The target is a PilZ domain-containing protein from Thiotrichales, possibly a single domain of it.

Target sequence: MKEMRRTERVVPAQQPSGKLVLSVKGQKFDVKSVRDVSPFGIGVCIEHHVVKDEEVRLNYQTEAGNGQVYGVVAWHAPMKSDDDSSAVSLFRIGICLKPENVESNLNFYRLMVE

Starting binder: MSKIKFKKKKGADYKYGELETKDYLVNAVIFYNKKTGEATELFMNIINKKTKEQYNISFKGLSKANYKGLSDKQIEKKFEKIVKKYLKKAEKLI

Structure prediction before any mutation:
């Protein structure tokens, strides 16, 4: 599965204020940061390794509303930081959102970008 | 190229359509300014039917795409033309 962008995805000016949780294989992980978002995809960082093609669910809860989307891991990579000199603890994950639920995807996108 | 299937959404600042071609399944969202009706950005999710590869592509600067004062039928016709135009551009990139 490949993701290609002609133009830059929306990068949040600051991290979303709500609680974002990723579920994979029945386990839940707090999303540490959102790298980018669009109506069809989201890039996140989590403290857990996932593999390509794994099915995931994302739940986002805010005071303004809640959103839930389903996706598939399109790519993953260890996250390097200039201030991390030892072990890799974070993973960058690109998720393609399943297109069957476009209404949910758009609601989720709008909650994320305000 | 088949006709776009539109989904109903009340009060939204976007239109959503689904399109199937010989090689691709396409989901398209176009956002517009609710006050002016001017289209701002088109997002496309394109799935290759044979390989299952997915491509997420967006386009800004949609000239002449304005929905103010248009009927649903007129909007759908205009949206269909825009999606088909930009799908041709996207096919050269994927």
């Amino acid at each position: 599965m490949k993701e290609m962008r002609r133009t830059e995805r929306v990068v949040p000016a600051q991290q979303p204020s709500g609680k974002l949780v990723l579920s994979v294989k029945g386990q839940k992980f707090d999303v540490k940061s959102v790298r980018d978002v669009s109506p069809f995809g989201i890039g996140v960082c989590i403290e857990h390794h996932v593999v390509k093609d794994e099915e995931v669910r994302l739940n986002y809860q805010t005071e303004a509303g809640n959103g839930q989307v389903y996706g598939v891991v399109a790519w993953h990579a260890p996250m390097k930081s200039d201030d991390d000199s030892s072990a890799v603890s974070l993973f960058r994950i690109g998720i393609c959102l399943k297109p069957e639920n476009v209404e949910s995807n758009l609601n989720f996108y709008r909650l994320m970008v305000e | 190229m088949s006709k776009i299937k539109f989904k109903k959404k009340k009060g939204a600042d976007y239109k959503y359509g689904e399109l199937e071609t010989k090689d691709y399944l396409v989901n398209a969202v176009i956002f517009y300014n609710k006050k002016t009706g001017e289209a701002t950005e088109l997002f496309m999710n394109i799935i290759n039917k044979k390989t299952k590869e997915q491509y997420n592509i967006s386009f800004k600067g949609l000239s002449k795409a304005n929905y103010k004062g248009l009927s649903d039928k007129q909007i759908e016709k205009k949206f269909e033309k825009i999606v088909k135009k930009y799908l041709k551009k996207a096919e050269k990139l994927i």

All structures and binding outcomes here come from computed predictions of the interface, not from measurements.

Problem: Trial 1 makes the swaps Y16->R, N56->M and S58->E in the starting binder, which is the first incumbent. How does it fare?

Solution: Predicted affinity falls. In the incumbent, binder Y16 rests against target V102, while binder N56 and S58, on the fifth strand, hydrogen-bond to target E3, M4 and T7. The variant cannot be placed reliably, so its contacts are unknown and no single swap can be blamed. The incumbent stays.

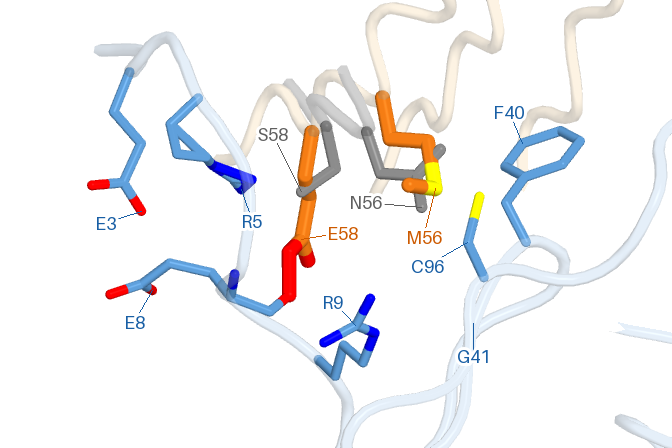
N56->M and S58->E near target E3, R5, E8 and F40, with old side chains gray, new ones orange and target residues blue. In every panel, a dashed line is a polar contact in that particular model; some don't hold up in repeat predictions, and the text doesn't count them.

Problem: What do V29->A, F43->L and F59->E do in trial 2?

Solution: They are expected to hurt badly and are dropped. Binder V29 lies against target F40 and L106, binder F43 covers target S38, P39 and F40, and binder F59 only grazes target T7. The variant has no dependable binding geometry, but shrinking two side chains over this largely nonpolar patch plausibly leaves it underfilled.

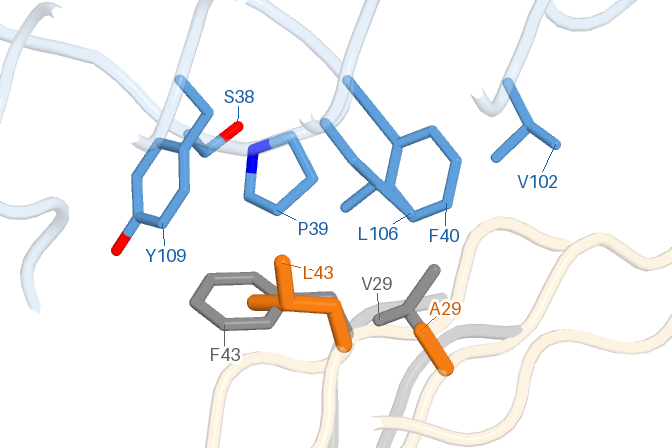
F43->L and V29->A near target P39, F40 and L106, with the variant overlaid on the incumbent's pose.

Problem: Trial 3 tries S58->T and L93->R. What happens?

Solution: Predicted affinity holds level, and the incumbent remains. Binder T58 only brushes target T7 and E8, giving up serine's hydrogen bonds to T7. Binder R93, in the helix, loses leucine's contact with target R6. Binder F43 meanwhile reaches target V10 and Y109, which may offset the losses.

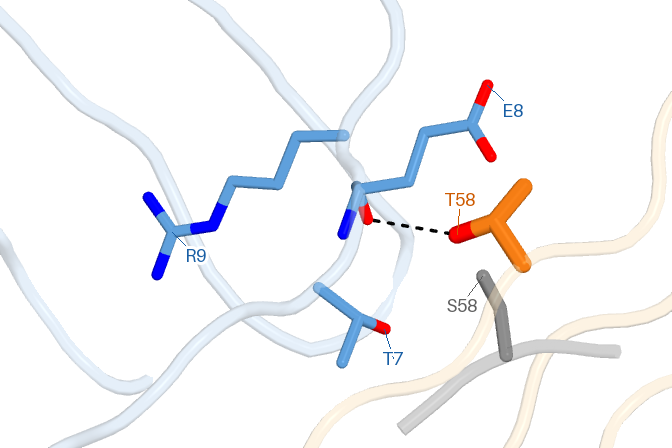
S58->T beside target T7, E8 and R9.

Problem: How do I4->K, N27->H and N56->L compare with the incumbent in trial 4?

Solution: Predicted affinity rises, and this variant becomes the incumbent. Binder H27, on the third strand, keeps the contact with target F40 and adds P99. Binder N56 bonded to target E3 and M4, but in the shifted pose L56 pairs its backbone with target T7 and lays its side chain against F40. Binder F31 also gains target L106 and binder N45 gains target P99, while position 4 stays clear of the target. Fuller nonpolar coverage around F40 and P99 is a likely explanation, though no swap is tested alone.

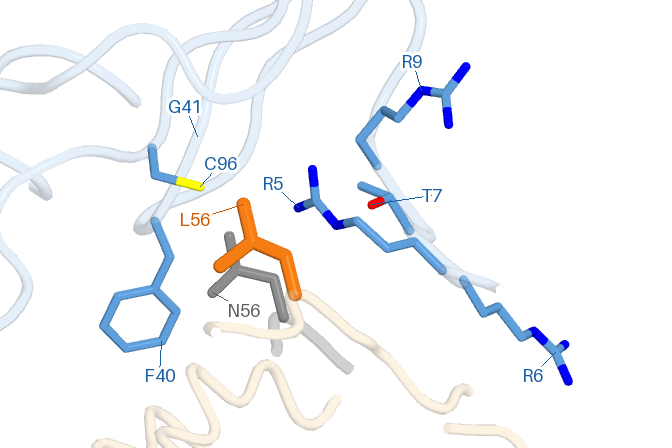
N56->L among target R6, T7, F40 and C96.

Problem: Trial 5 brings D13->G, F31->Y and N45->H. What is the result?

Solution: Predicted affinity falls sharply, so the incumbent stands. Binder F31 touched target P39, L106, Y109 and R110. Tyrosine keeps only Y109 of these and hydrogen-bonds to target E114 as the pose moves. Binder H45 adds target C96, and binder G13 gives up a faint contact with target R110. The new hydroxyl may draw the ring off its nonpolar seat, although the other swaps could contribute.

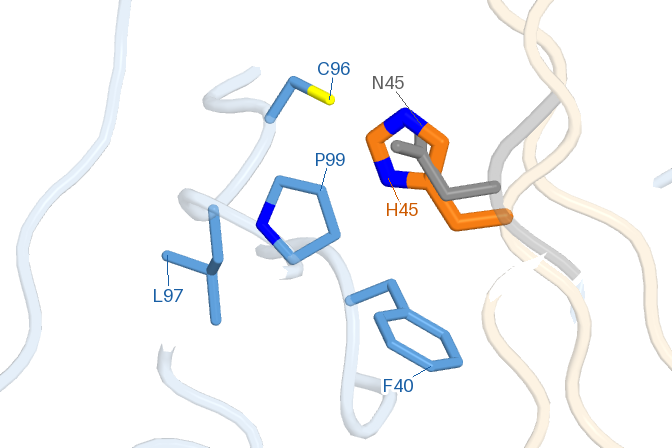
N45->H near target F40, C96 and P99.

Problem: What follows from I57->M and S58->G in trial 6?

Solution: The pair is expected to help and is carried forward in a new incumbent. Binder M57 lies against target R6, as isoleucine did. Binder G58 loses serine's hydrogen bond to the backbone of target E8 and merely skims R9, and a bond from binder L56 to target T7 also goes. The contacts do not explain the gain.

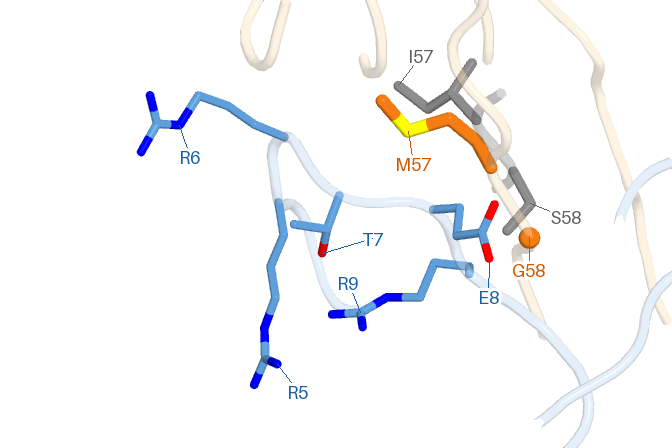
I57->M and S58->G along target R5 through R9.

Problem: In trial 7 the swaps are H27->N, G58->S and K68->F. Which way does the prediction move?

Solution: Predicted affinity falls, and none is kept. Binder N27 still meets target F40 and P99, binder S58 regains its bond to the backbone of target E8, and loop position 68 has no lasting target contact. Binder Q54 and Y55 even pick up the target's first few residues. The contacts offer no clear cause, and extra hydrogen bonds evidently do not guarantee a better prediction.

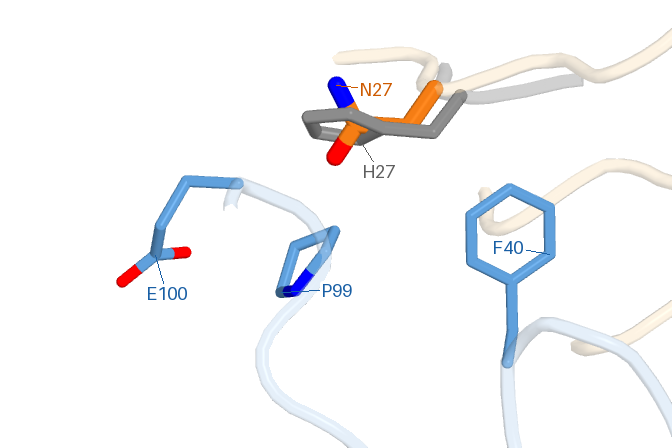
H27->N beside target F40, P99 and E100.

Problem: Trial 8 combines Y16->P, M57->I and L93->E. How does it do?

Solution: Predicted affinity is essentially unchanged, leaving the incumbent in place. Binder P16 still touches target V102. Binder I57 and E93 both lose target R6, with I57 just grazing R5. The pose adjusts, and binder Y14 gains a hydrogen bond to target E103 and contact with R110, perhaps in compensation.

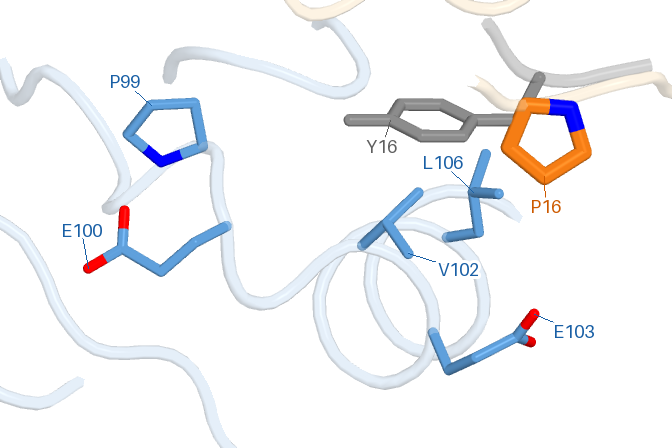
Y16->P near target V102, E103 and L106.

Problem: Do D23->K and K60->A alter the prediction in trial 9?

Solution: Predicted affinity stays about the same, and the incumbent is retained. Neither binder position, 23 in a loop or 60 on the fifth strand, touches the target consistently before or after, which probably explains why their charges matter little here.

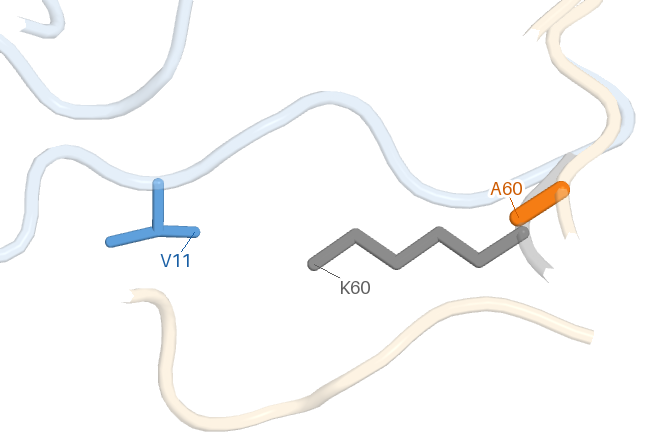
K60->A with target V11.

Problem: What comes of D13->E and G58->D in trial 10?

Solution: The pair is expected neither to help nor to hurt, and is not adopted. Binder E13 loses the salt bridge that aspartate made with target R110. Binder D58 gains a hydrogen bond to target T7 involving the backbone, and in the altered pose binder F31 leaves target P39. Either these changes balance or each is minor.

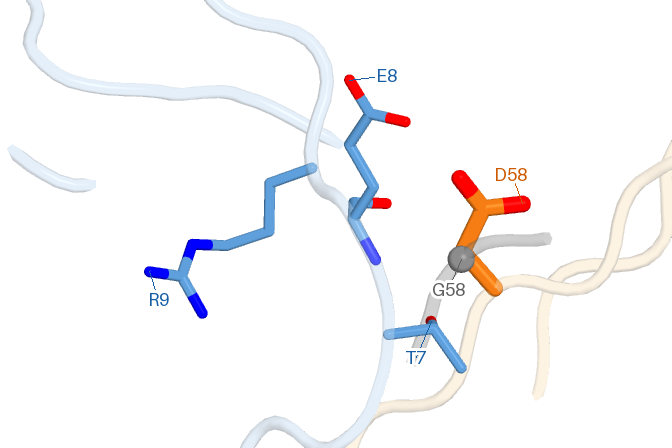
G58->D next to target T7, E8 and R9.

Problem: Trial 11 pairs F43->L with G58->V. What is the effect?

Solution: Predicted affinity falls steeply, and the incumbent stays. Binder F43, on the fourth strand, spans target V10, S38, P39 and F40, whereas binder G58 hardly reaches target R9. No trustworthy pose emerges for the variant. F43->L is shared with trial 2, suggesting that leucine cannot replace the broad, flat ring, though valine may also contribute.

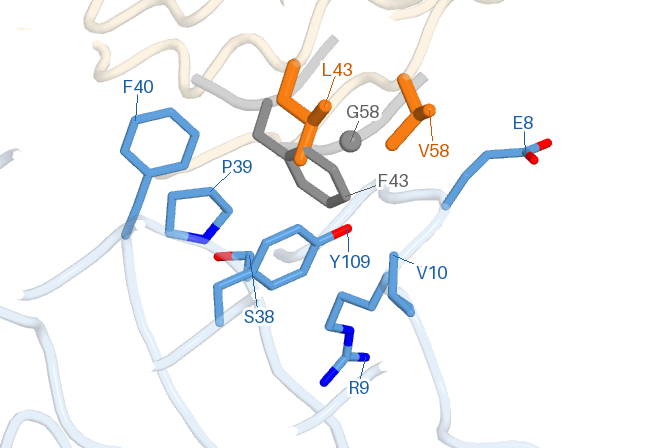
F43->L and G58->V near target R9, V10, P39 and F40.

Problem: How does the binder respond to Y14->F and H27->K in trial 12?

Solution: These swaps are expected to hurt a great deal and are discarded. Binder F14 keeps target L106 and adds R110, and binder K27 still reaches target F40 and P99. The pose moves, however, bringing the binder's fifth strand onto target M1, E3 and M4 while binder N45 loses target P99. A charged lysine may suit the F40 and P99 surface poorly, but the contacts hardly account for so large a drop.

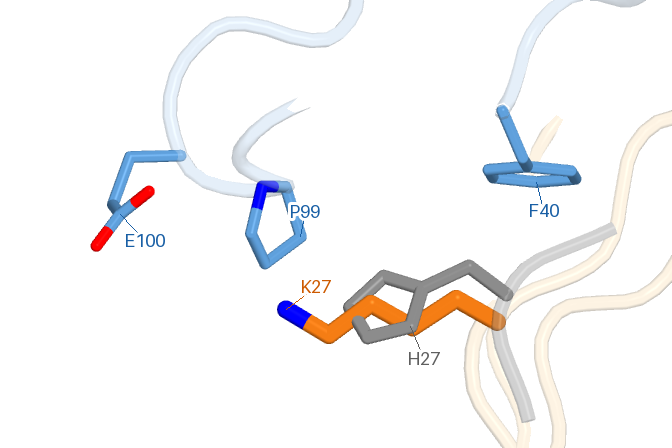
H27->K by target F40, P99 and E100.

Problem: Trial 13 introduces Y16->M and F43->Q. Where does that leave the design?

Solution: Predicted affinity falls far below that of the incumbent, which remains. Binder M16 keeps target V102 and adds E103. Binder Q43 holds target P39 and F40 in a shifted pose but loses V10 and S38. Since position 16 accepted even proline in trial 8, the likelier cause is a polar amide replacing the aromatic ring at 43.

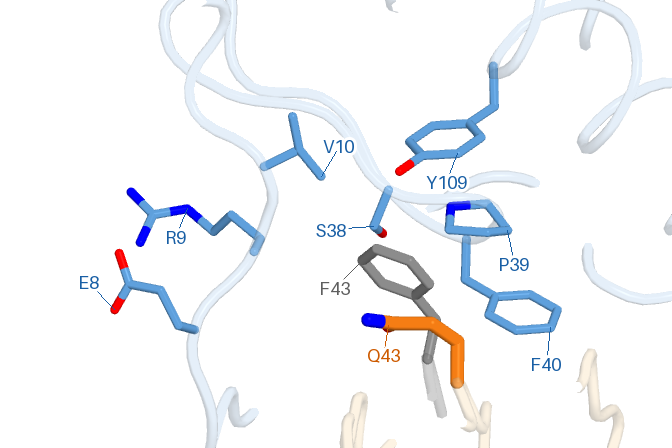
F43->Q near target V10, S38, P39 and F40.

Problem: What do F31->L and L56->K bring in trial 14?

Solution: A fall in predicted affinity, so the incumbent holds. Binder F31 covered target P39, L106 and Y109, but leucine reaches only L106. Binder K56 stays against target F40 and C96 and adds G41, yet loses the backbone pairing that L56 makes with target E8 in this incumbent. Reduced ring coverage and a charge beside F40 could each be costly, despite new contacts from binder Y14 and V29.

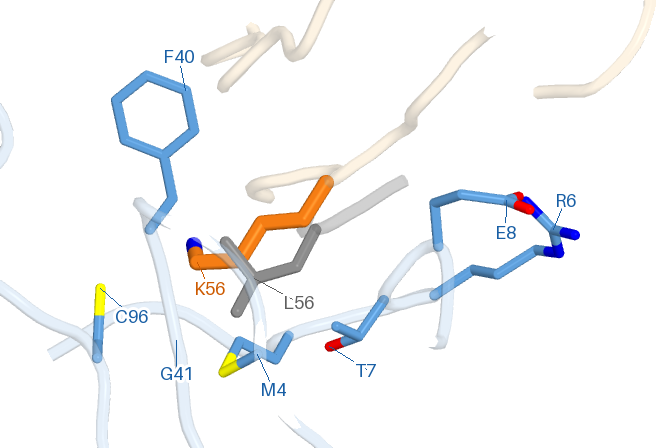
L56->K among target E8, F40, G41 and C96.

Problem: Trial 15 applies D13->A, F43->E and Y55->Q. What does the prediction say?

Solution: The set is expected to hurt severely and is not kept. Alanine cannot form binder D13's salt bridge with target R110, while binder Y55 had no stable contact to lose. The variant's placement is too uncertain to read. Because trial 10 tolerated losing that bridge, suspicion falls mainly on E43, which would put a charge against target V10, P39 and F40.

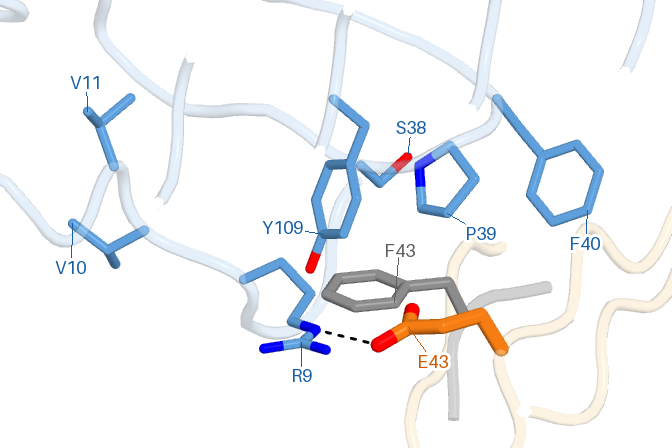
F43->E near target V10, S38, P39 and F40.

Problem: How do V29->I, F43->L and L93->F perform in trial 16?

Solution: Predicted affinity falls heavily, and the incumbent is unchanged. Binder V29 sat against target F40 and L106, and binder L93 against target R6, but the variant settles into no credible pose. Added bulk at 29 and 93 does not rescue F43->L, the recurring suspect.

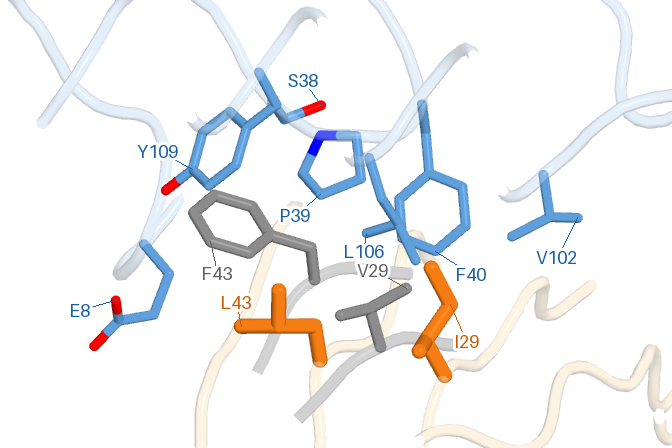
F43->L and V29->I near target P39, F40 and L106.

Problem: Trial 17 tests H27->Y and I94->W. What changes?

Solution: Predicted affinity scarcely moves, so the incumbent stays. Binder Y27 contacts target F40 and P99 as histidine did, although binder N45 loses P99. The binder's terminal residue, 94, makes no regular contact in either form. Another ring therefore seems acceptable at 27.

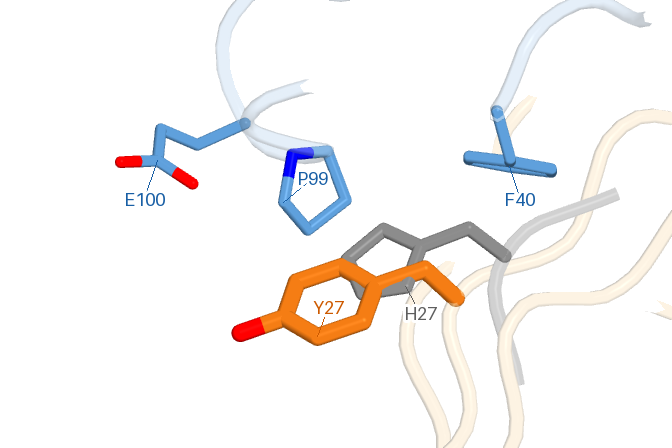
H27->Y beside target F40, P99 and E100.

Problem: What is the outcome of K3->Y and K7->L in trial 18?

Solution: Predicted affinity rises, making this variant the incumbent. Neither lysine, both on the binder's first strand, had a persistent target contact. Binder Y3 still has none, binder L7 lightly touches target V102 and E103, and binder L56 loses target C96. Leucine may extend the nonpolar surface facing V102, but these contacts are too slight to explain the gain.

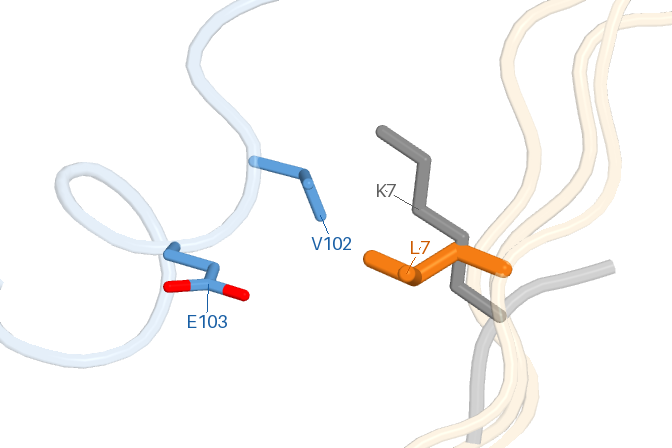
K7->L near target V102 and E103.

The best design overall comes from trial 18, with predicted affinity far above the start and a confidently modelled interface. It carries K3->Y, I4->K, K7->L, N27->H, N56->L, I57->M and S58->G.

Final binder: MSYKKFLKKKGADYKYGELETKDYLVHAVIFYNKKTGEATELFMNIINKKTKEQYLMGFKGLSKANYKGLSDKQIEKKFEKIVKKYLKKAEKLI

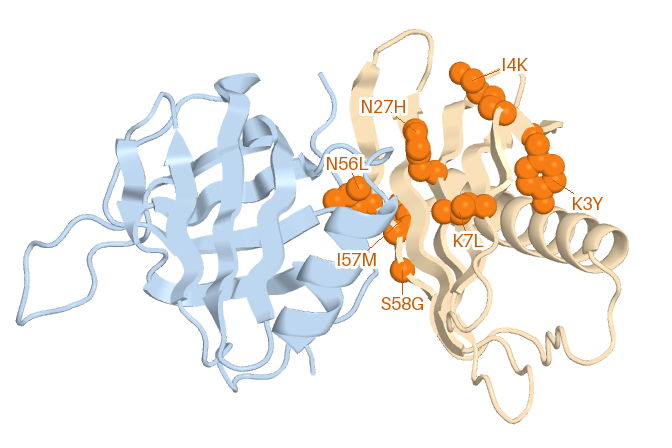
The whole final complex, with the target pale blue, the binder pale orange and side chains that differ from the start as orange spheres.

The predictions favor a binder whose sheet covers target P39 and F40 and the helical residues V102, L106 and Y109 with mostly nonpolar side chains. Phenylalanine at binder 43 has the strongest support: every variant with leucine, glutamine or glutamate there falls sharply in predicted affinity, though always alongside other swaps. Phenylalanine at binder 31 is likewise preferred to leucine or tyrosine, with V29 filling in against target F40 and L106.

Around target F40 and P99, the predictions favor a ring such as histidine or tyrosine at binder 27, supported by N45, and leucine at binder 56. Lysine at 27 or 56 is best avoided. Binder L56 and M57 also meet target M4, R6 and T7, but contacts with this loop vary between models, and preserving hydrogen bonds from binder 58 appears unnecessary.

Along the target's helix, binder Y14 and Y16 cover target L106 and V102, with some freedom at 16. Binder K9 and D13 form salt bridges with target E103 and R110, though the latter seems dispensable. Above all, the predictions favor keeping the central aromatic rings and keeping charge off the patch around target F40.